Designing a minibinder for a MarR family regulator

The surface covered by this binder spanned helices, short strands and loops, with exposed aromatic and aliphatic side chains scattered among arginines and other polar residues. It belonged to a DNA-binding MarR family transcriptional regulator from Microbacterium. The binder was a 94-residue miniprotein with three helices and a C-terminal tail.

Target sequence: MKDGERDVVWVELQKAAAMLDNELSARLDERVGMSSTEFQLLWYLANAVDRSLTMSEAAARLSMSPSGMTRLADRLVRRGWVERMTDAANRRFAIITLTAEGVTAARDGYRVARTARKQLFDARLTEDETRALGGIVGKLLGRIDLTDVTP

Starting binder: MSERERIRREFRRRARRLLRRIRRLLRRYLESGEASPEERREYRRLQREHVRLYKKYGGRAGIGEEVEDFAEEFGEHVRLLDSGEFDNYDVFDE

Predicted starting complex, target first:
């Protein structure tokens, strides 16, 4: 495969991901008044044990800087969707937990995201293509070999 | 041994145990591509224990930075497992 062909695949993957995210974001904003990133955090919290994450765990899942994570958490607290537990003796200490309203918001966002996925993704790909893409994306996202995680 | 030193040693022991257990889950998942029901239960148990350990020690004077470093490292293992089948439970209706 020529380098030019590799460049096209590289660029078009990024374009396709951006287009899908833009469509999801537009729907989330219009239908439920939330950003894609806000939905992702609510989604992770809804699936977390006791609907709680440490700030470090949340930042890692979202691939977000600590300052960005703090600003996101602050927005969700102001909206009444999460509660934040902090500690005066350790300013880095923070646990975020879904509120009852946060669970409802997460569910509403999920319904929007599921509909978008069916219309923008499932309708365009076969089951086999989706499975193959899942494998490819996993590699790109850093599904790592054992040398990277061995103690 | 001072009380602070004893607390730090206790935290380190428990944190290292949790890290070993989640690394084992990640290694097995990377080798097999699958997670058994028992492994999924262990994953959820580890996440709960991590939050409990963080709550217990995160406000303690003199070890807060070490607790945060542990939480960061544990969170990276969770991120890696979430990119696979370990985090495919859906709490909302299908």
């Amino acid at each position: 495969m020529k380098d030019g062909e590799r460049d096209v695949v590289w660029v078009e993957l990024q374009k396709a991901a951006a287009m899908l995210d833009n469509e999801l974001s537009a729907r989330l904003d219009e239908r439920v008044g939330m950003s894609s990133t806000e939905f992702q955090l609510l989604w992770y919290l809804a699936n977390a044990v006791d609907r709680s994450l440490t700030m470090s765990e949340a930042a890692a899942r979202l691939s977000m800087s600590p300052s960005g994570m703090t600003r996101l958490a602050d927005r969700l607290v102001r909206r009444g969707w999460v509660e934040r537990m902090t500690d005066a003796a350790n300013r880095r200490f923070a646990i975020i937990t879904l509120t009852a309203e946060g669970v409802t918001a997460a569910r509403d966002g999920y319904r929007v995201a599921r509909t978008a996925r069916k219309q923008l993704f499932d309708a365009r790909l076969t089951e086999d293509e989706t499975r193959a893409l899942g494998g490819i994306v996993g590699k790109l996202l850093g599904r790592i070999d054992l040398t990277d995680v061995t103690p | 041994m001072s009380e602070r030193e004893r607390i730090r040693r206790e935290f380190r022991r428990r944190a290292r145990r949790l890290l070993r257990r989640i690394r084992r889950l990640l290694r097995r998942y990377l080798e097999s591509g699958e997670a058994s029901p028992e492994e999924r239960r262990e994953y959820r148990r580890l996440q709960r224990e991590h939050v409990r350990l963080y709550k217990k020690y995160g406000g303690r004077a003199g070890i807060g930075e070490e607790v945060e470093d542990f939480a960061e490292e544990f969170g990276e293992h969770v991120r890696l497992l979430d990119s696979g089948e370990f985090d495919n439970y859906d709490v909302f209706d299908e």

All structures and binding outcomes here were predicted by a computer model, not measured. Each mutant was built from, and compared with, the best design up to that point, called the reference. Substitutions were always in the binder, and the starting design, which could not be placed reliably on the target, was the first reference.

The first mutant had valine in place of Arg23 in helix 1 and leucine in place of Arg44 in helix 2. Predicted binding was probably reduced. Both substitutions traded a positive charge for a hydrophobic side chain, but neither design had a dependable position on the target, so contacts could not explain the result. The starting design remained the reference.

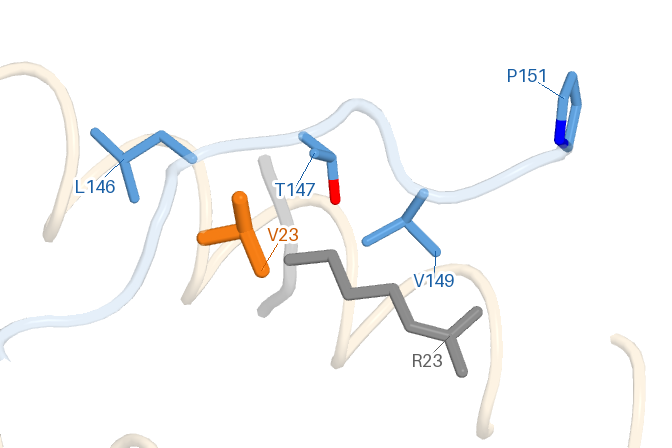
Valine (orange) in place of the binder's Arg23 (gray), with target residues Leu146, Thr147, Val149 and Pro151 in blue. Dashes in these pictures mark polar contacts in a single prediction; a bond that most other predictions lack is treated as absent in the text.

Glutamate in place of Leu30, in helix 1, was predicted to boost binding. The complex now took a definite shape, with the glutamate just brushing the target's Arg143, Ile144 and Asp145. An acid may have suited this spot near an arginine better than leucine did, although such light contact explained little. This mutant became the reference.

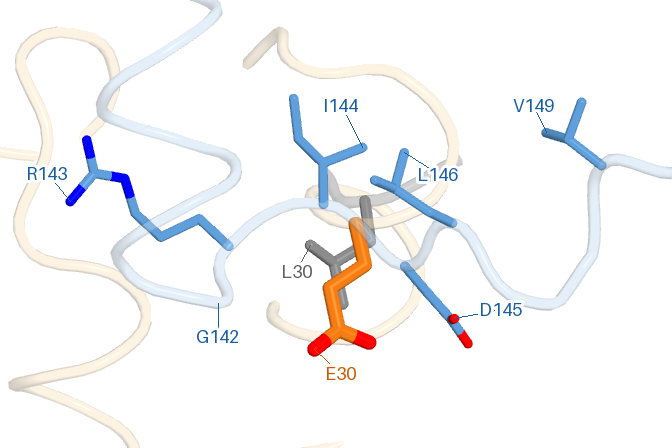
Glutamate in place of the binder's Leu30, with target residues including Arg143, Ile144 and Asp145.

Next came prolines in place of Glu68 and Asp82, both in helix 3, and predicted binding was greatly reduced. In the reference, Glu68 lay against the target's Arg92 and hydrogen-bonded to its Asn90 and the backbone of its Phe93. Asp82 bonded to the target's Tyr44 and, through its own backbone, to Arg143. Proline lacks a carboxylate and also disrupts helices, and either effect could explain why the mutant had no reliable placement. It was discarded.

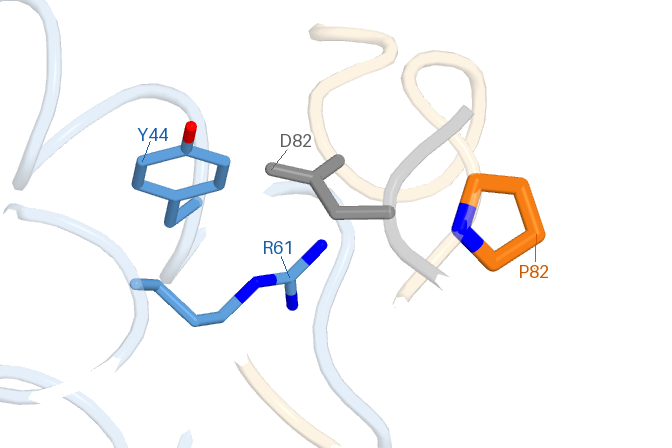
Proline in place of the binder's Asp82, overlaid on the reference pose, with target residues Tyr44 and Arg61.

Leucine in place of Tyr54, in helix 2, brought a large predicted loss. The tyrosine had rested against the target's Thr54, Phe93 and Ile95 while hydrogen-bonding to the backbone of Ala94. With leucine, the binder's position became uncertain. Because this substitution came alone, it suggested that hydrophobicity was not enough here, and that the ring, its hydroxyl or both mattered. Tyrosine stayed.

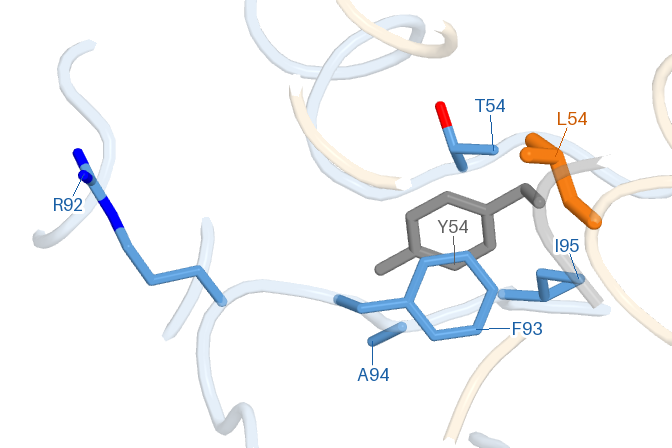
Leucine in place of the binder's Tyr54, with target residues Thr54, Arg92, Phe93, Ala94 and Ile95.

Aspartate in place of Glu65 in helix 3, with methionine in place of Asp87 in the tail, brought a large predicted gain. The shorter acid at position 65 kept the salt bridge to the target's Arg92. Position 87 gave up a salt bridge to the target's Arg61 and settled against its Trp43, Tyr44 and Asn47. A flexible, nonpolar side chain suits aromatic neighbors, which made the methionine a plausible contributor, though neither substitution was tested alone. Both entered the reference.

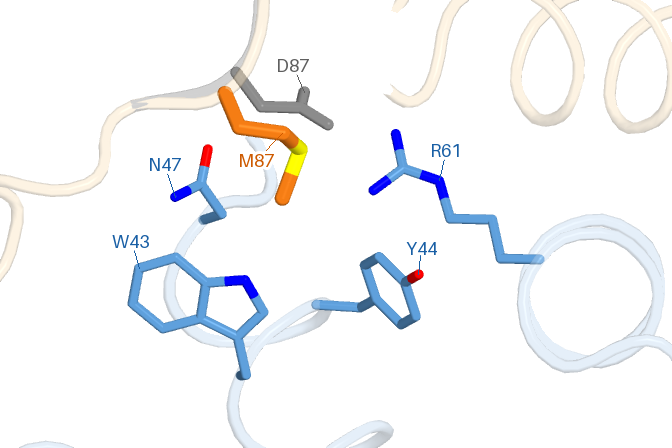
Methionine in place of the binder's Asp87, with target residues Trp43, Tyr44, Asn47 and Arg61.

With histidine in place of Gly59, in the loop after helix 2, and methionine in place of Tyr89, in the tail, predicted binding was sharply reduced. Histidine leaned on the target's Asp87, which glycine had only grazed. Methionine kept the contact with the target's Trp43 and the backbone hydrogen bond to Tyr110, but lost the one to Arg114. Elsewhere, the binder's Glu68 gained a bond to the target's Ser56, while the binder's Val78 and Arg79 came away from the target's Glu57 and Ala60, respectively. This suggested a shift in how the binder sat, and neither substitution was kept.

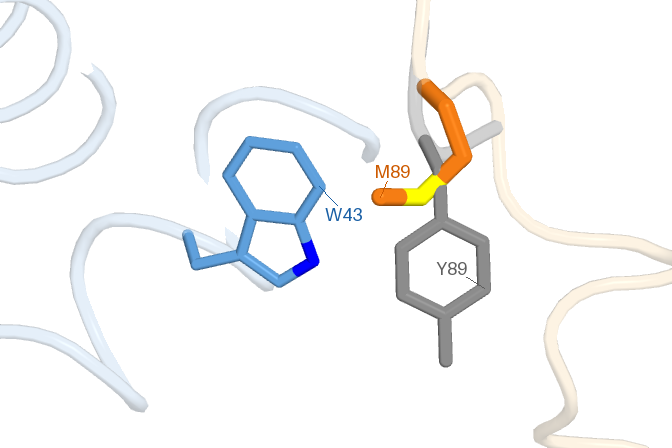
Methionine in place of the binder's Tyr89, with the target's Trp43.

Tyrosine in place of Arg44 and valine in place of Tyr54, both in helix 2, were predicted to diminish binding severely. Arg44 had hydrogen-bonded to the backbone of the target's Asn47 and lain along its Val49. No trustworthy complex emerged, and the pair was dropped. Valine is even shorter than leucine and probably could not cover the patch that Tyr54 had occupied, but the substitution at position 44 may also have contributed.

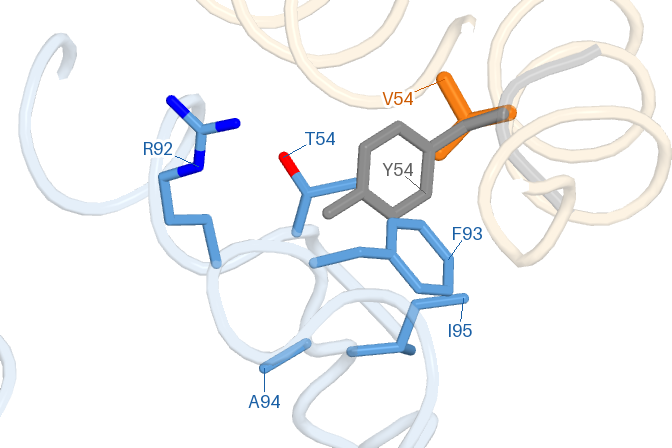
Valine in place of the binder's Tyr54, with target residues Thr54, Arg92, Phe93, Ala94 and Ile95.

Another mutant carried isoleucine in place of Gly33, in the loop after helix 1, and threonine in place of His50, in helix 2. The predicted loss was large, and the binder could no longer be placed with confidence. His50 had contacted the target's Thr54, whereas Gly33 had no lasting partner. Isoleucine might have strained a turn, or threonine might have weakened the helix and its contact. The reference stood.

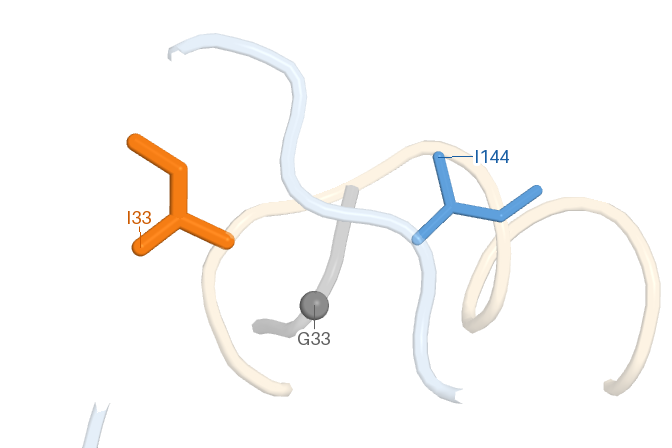
Isoleucine in place of the binder's Gly33, overlaid on the reference pose, with the target's Ile144.

Proline in place of Glu68, aspartate in place of Met87 and phenylalanine in place of Asn88 together reduced predicted binding greatly. The mutant gave up the glutamate's hydrogen bonds and the methionine's aromatic contacts, and altered a tail residue whose backbone had bonded to the target's Asn47. Its position was unresolved, and it was set aside. Proline within helix 3 was again a suspect, but again it had not come alone.

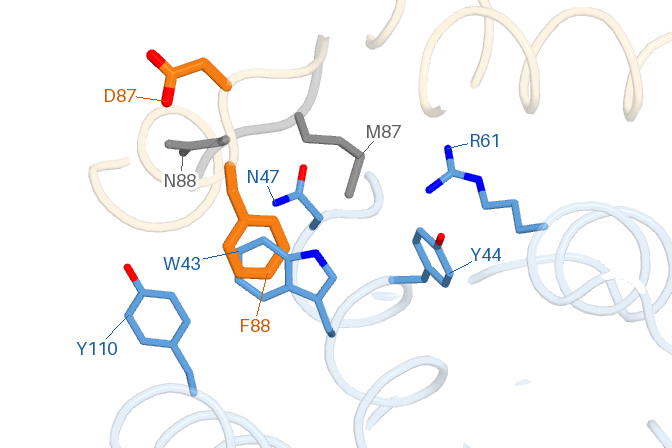
Phenylalanine in place of the binder's Asn88 and aspartate in place of its Met87, overlaid on the reference pose, with target residues Trp43, Tyr44, Asn47, Arg61 and Tyr110.

Phenylalanine in place of Arg48 in helix 2, with lysine in place of Gly59, was predicted to diminish binding. Phenylalanine met the target's Val49 as arginine had, and lysine reached the target's Asp87 and Phe93. Farther away, the binder's Arg79 lost contact with the target's Arg61. Both mutants that replaced Gly59 had thus added local contact yet fared worse, so the loop may have benefited from glycine's flexibility, though each carried a second substitution. Nothing was carried forward.

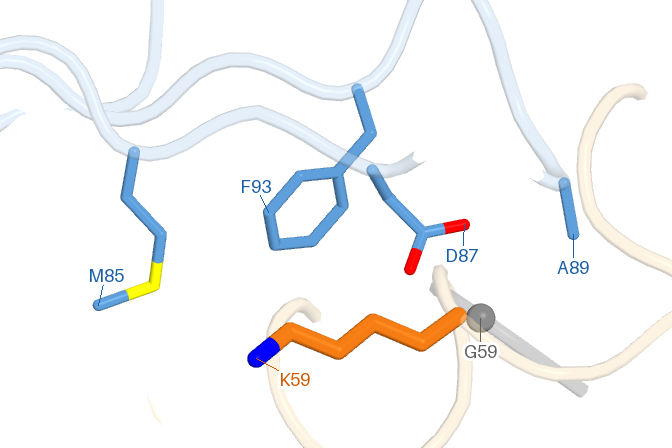
Lysine in place of the binder's Gly59, with target residues Met85, Asp87, Ala89 and Phe93.

Threonine in place of Ser32, at the end of helix 1, left predicted binding essentially unchanged. Serine had skimmed the target's Leu146, and threonine skimmed both Leu146 and Thr147. An extra methyl group at the rim apparently mattered little, and serine was retained.

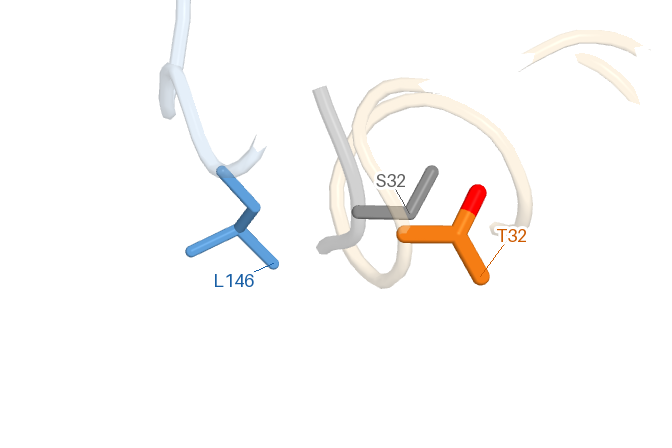
Threonine in place of the binder's Ser32, with the target's Leu146.

Lysine in place of Gln47 and methionine in place of Lys55, both in helix 2, gave a large predicted loss. Gln47 had hydrogen-bonded to the target's Glu57, and Lys55 had lain against its Ile95. On chemistry alone, lysine near an acid and methionine near isoleucine looked reasonable. The mutant had no dependable placement, however, and the old contacts did not explain why. It was rejected.

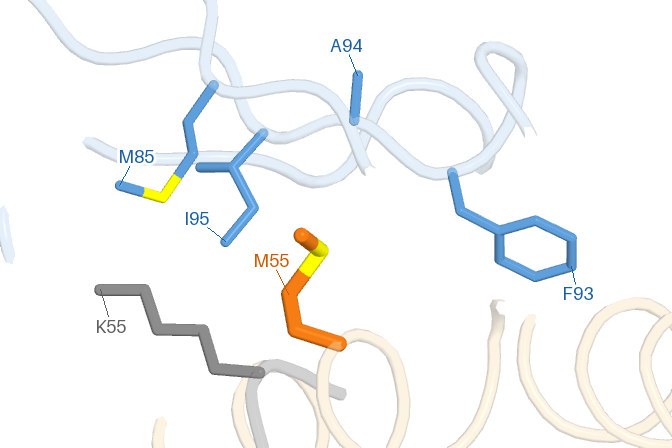
Methionine in place of the binder's Lys55, with target residues Met85, Phe93, Ala94 and Ile95.

The next mutant combined isoleucine in place of Arg44, asparagine in place of Glu68 and valine in place of Arg79. Predicted binding was greatly reduced, with no convincing arrangement of the complex. Isoleucine could not supply a side-chain hydrogen bond to the target's Asn47, and asparagine may have been too short to bridge its Asn90 and Phe93. Arg79, in helix 3, had rested on the target's Ala60 and Arg61. The effects could not be separated, and the reference was kept.

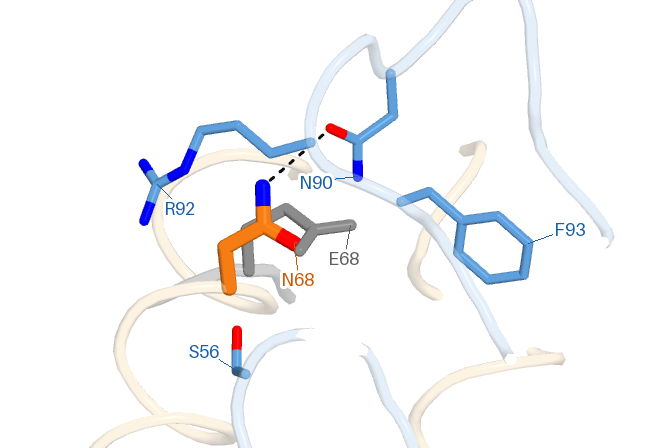
Asparagine in place of the binder's Glu68, with target residues Ser56, Asn90, Arg92 and Phe93.

With leucine in place of Val51 in helix 2 and alanine in place of Arg79, predicted binding was improved. Valine had scarcely reached the target's Ser52 and Ile95, whereas the longer leucine fitted against Ile95. Alanine kept the contact with the target's Ala60 and removed a positive charge from beside its Arg61. Closer packing, less repulsion and the helix-forming tendency of both new residues could all have helped. The pair joined the reference.

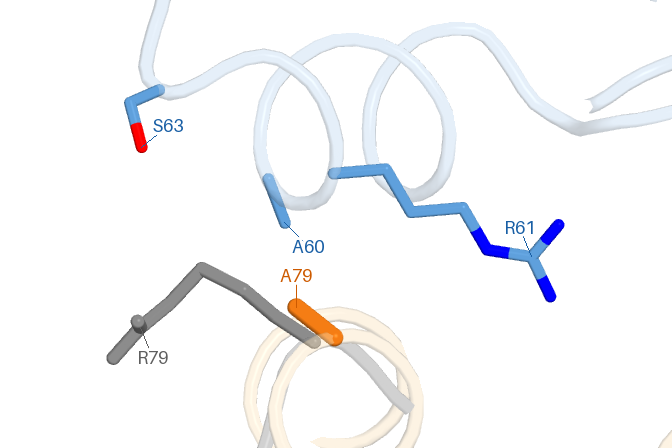
Alanine in place of the binder's Arg79, with target residues Ala60, Arg61 and Ser63.

Threonine in place of Ser32 then appeared on this new background, and predicted binding was again about the same. Serine grazed the target's Ile144, while threonine grazed Ile144 and Leu146. The position still seemed peripheral, and serine stayed.

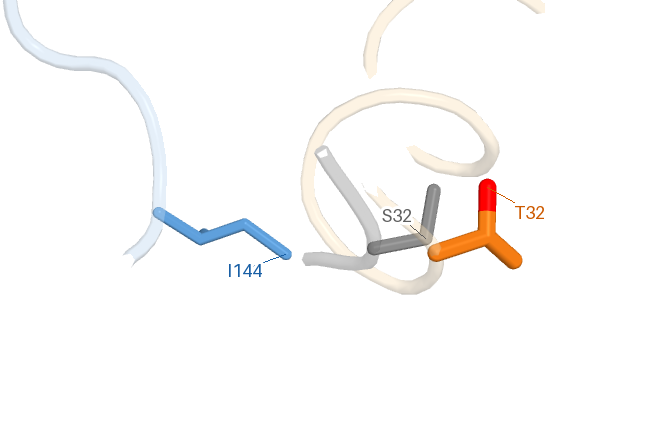
Threonine in place of the binder's Ser32, with the target's Ile144.

Glutamate in place of Asp65, serine in place of Val78 and glutamine in place of Met87 produced a predicted gain. Position 65 held its salt bridge to the target's Arg92. In helix 3, serine hydrogen-bonded to the target's Arg61, which valine had merely rested against. Glutamine no longer leaned on the target's Tyr44 and Asn47, but stayed against Trp43 and added a hydrogen bond to it. The binder's Gln47 also gained contact with the target's Val49. The new hydrogen bonds offered a plausible explanation, although no single substitution could be credited. All three were kept.

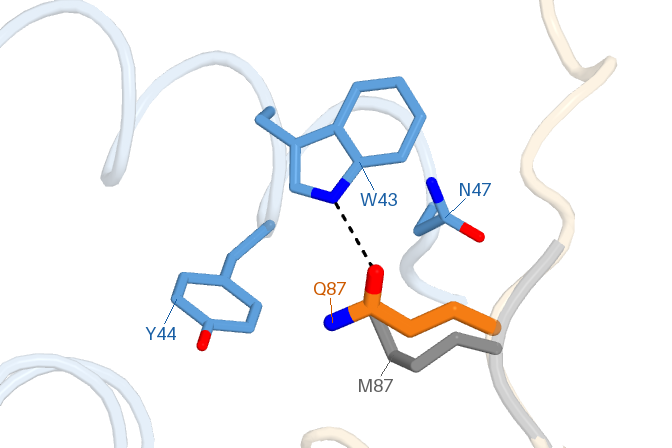
Glutamine in place of the binder's Met87, with target residues Trp43, Tyr44 and Asn47.

That mutant was the best design overall, with a confidently modelled interface and a large predicted gain over the start. It carried glutamate in place of Leu30, leucine in place of Val51, serine in place of Val78, alanine in place of Arg79 and glutamine in place of Asp87.

Final binder: MSERERIRREFRRRARRLLRRIRRLLRRYEESGEASPEERREYRRLQREHLRLYKKYGGRAGIGEEVEDFAEEFGEHSALLDSGEFQNYDVFDE

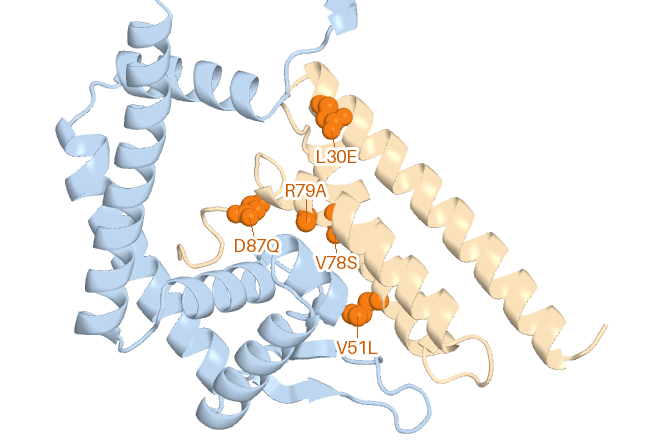
The final complex, with the target in pale blue, the binder in pale orange and the side chains that differ from the start as orange spheres.

Against this target, the predictions favored an interface carried by helix 2, helix 3 and the tail. The clearest preference was for tyrosine at binder position 54, covering the target's Thr54, Phe93 and Ile95 and bonding to the backbone of Ala94. Nearby, the binder's Leu51 and Lys55 were long enough to reach the target's Ile95, while the binder's Arg44, Gln47 and Arg48 gathered around the target's Val49.

Along helix 3, the favored designs met the target's arginines with acidic or small side chains. Either acid served at binder position 65, joining Glu68 and Asp69 around the target's Arg92, and the binder's Ser78, Ala79 and Asp82 faced the target's Arg61. In the tail, the predictions favored a long, uncharged residue at position 87, which lay with Tyr89 and Val91 against the target's Trp43. The binder's Phe92 nestled beside the target's Tyr110, and the binder's Asp90 and Asp93 paired with the target's Arg114, though these three positions were never varied.

The predictions argued against an aliphatic residue at binder position 54. Less directly, since those substitutions came in groups, they also argued against proline in helix 3, replacing Glu68, and bulky side chains in place of the loop glycines at positions 33 and 59.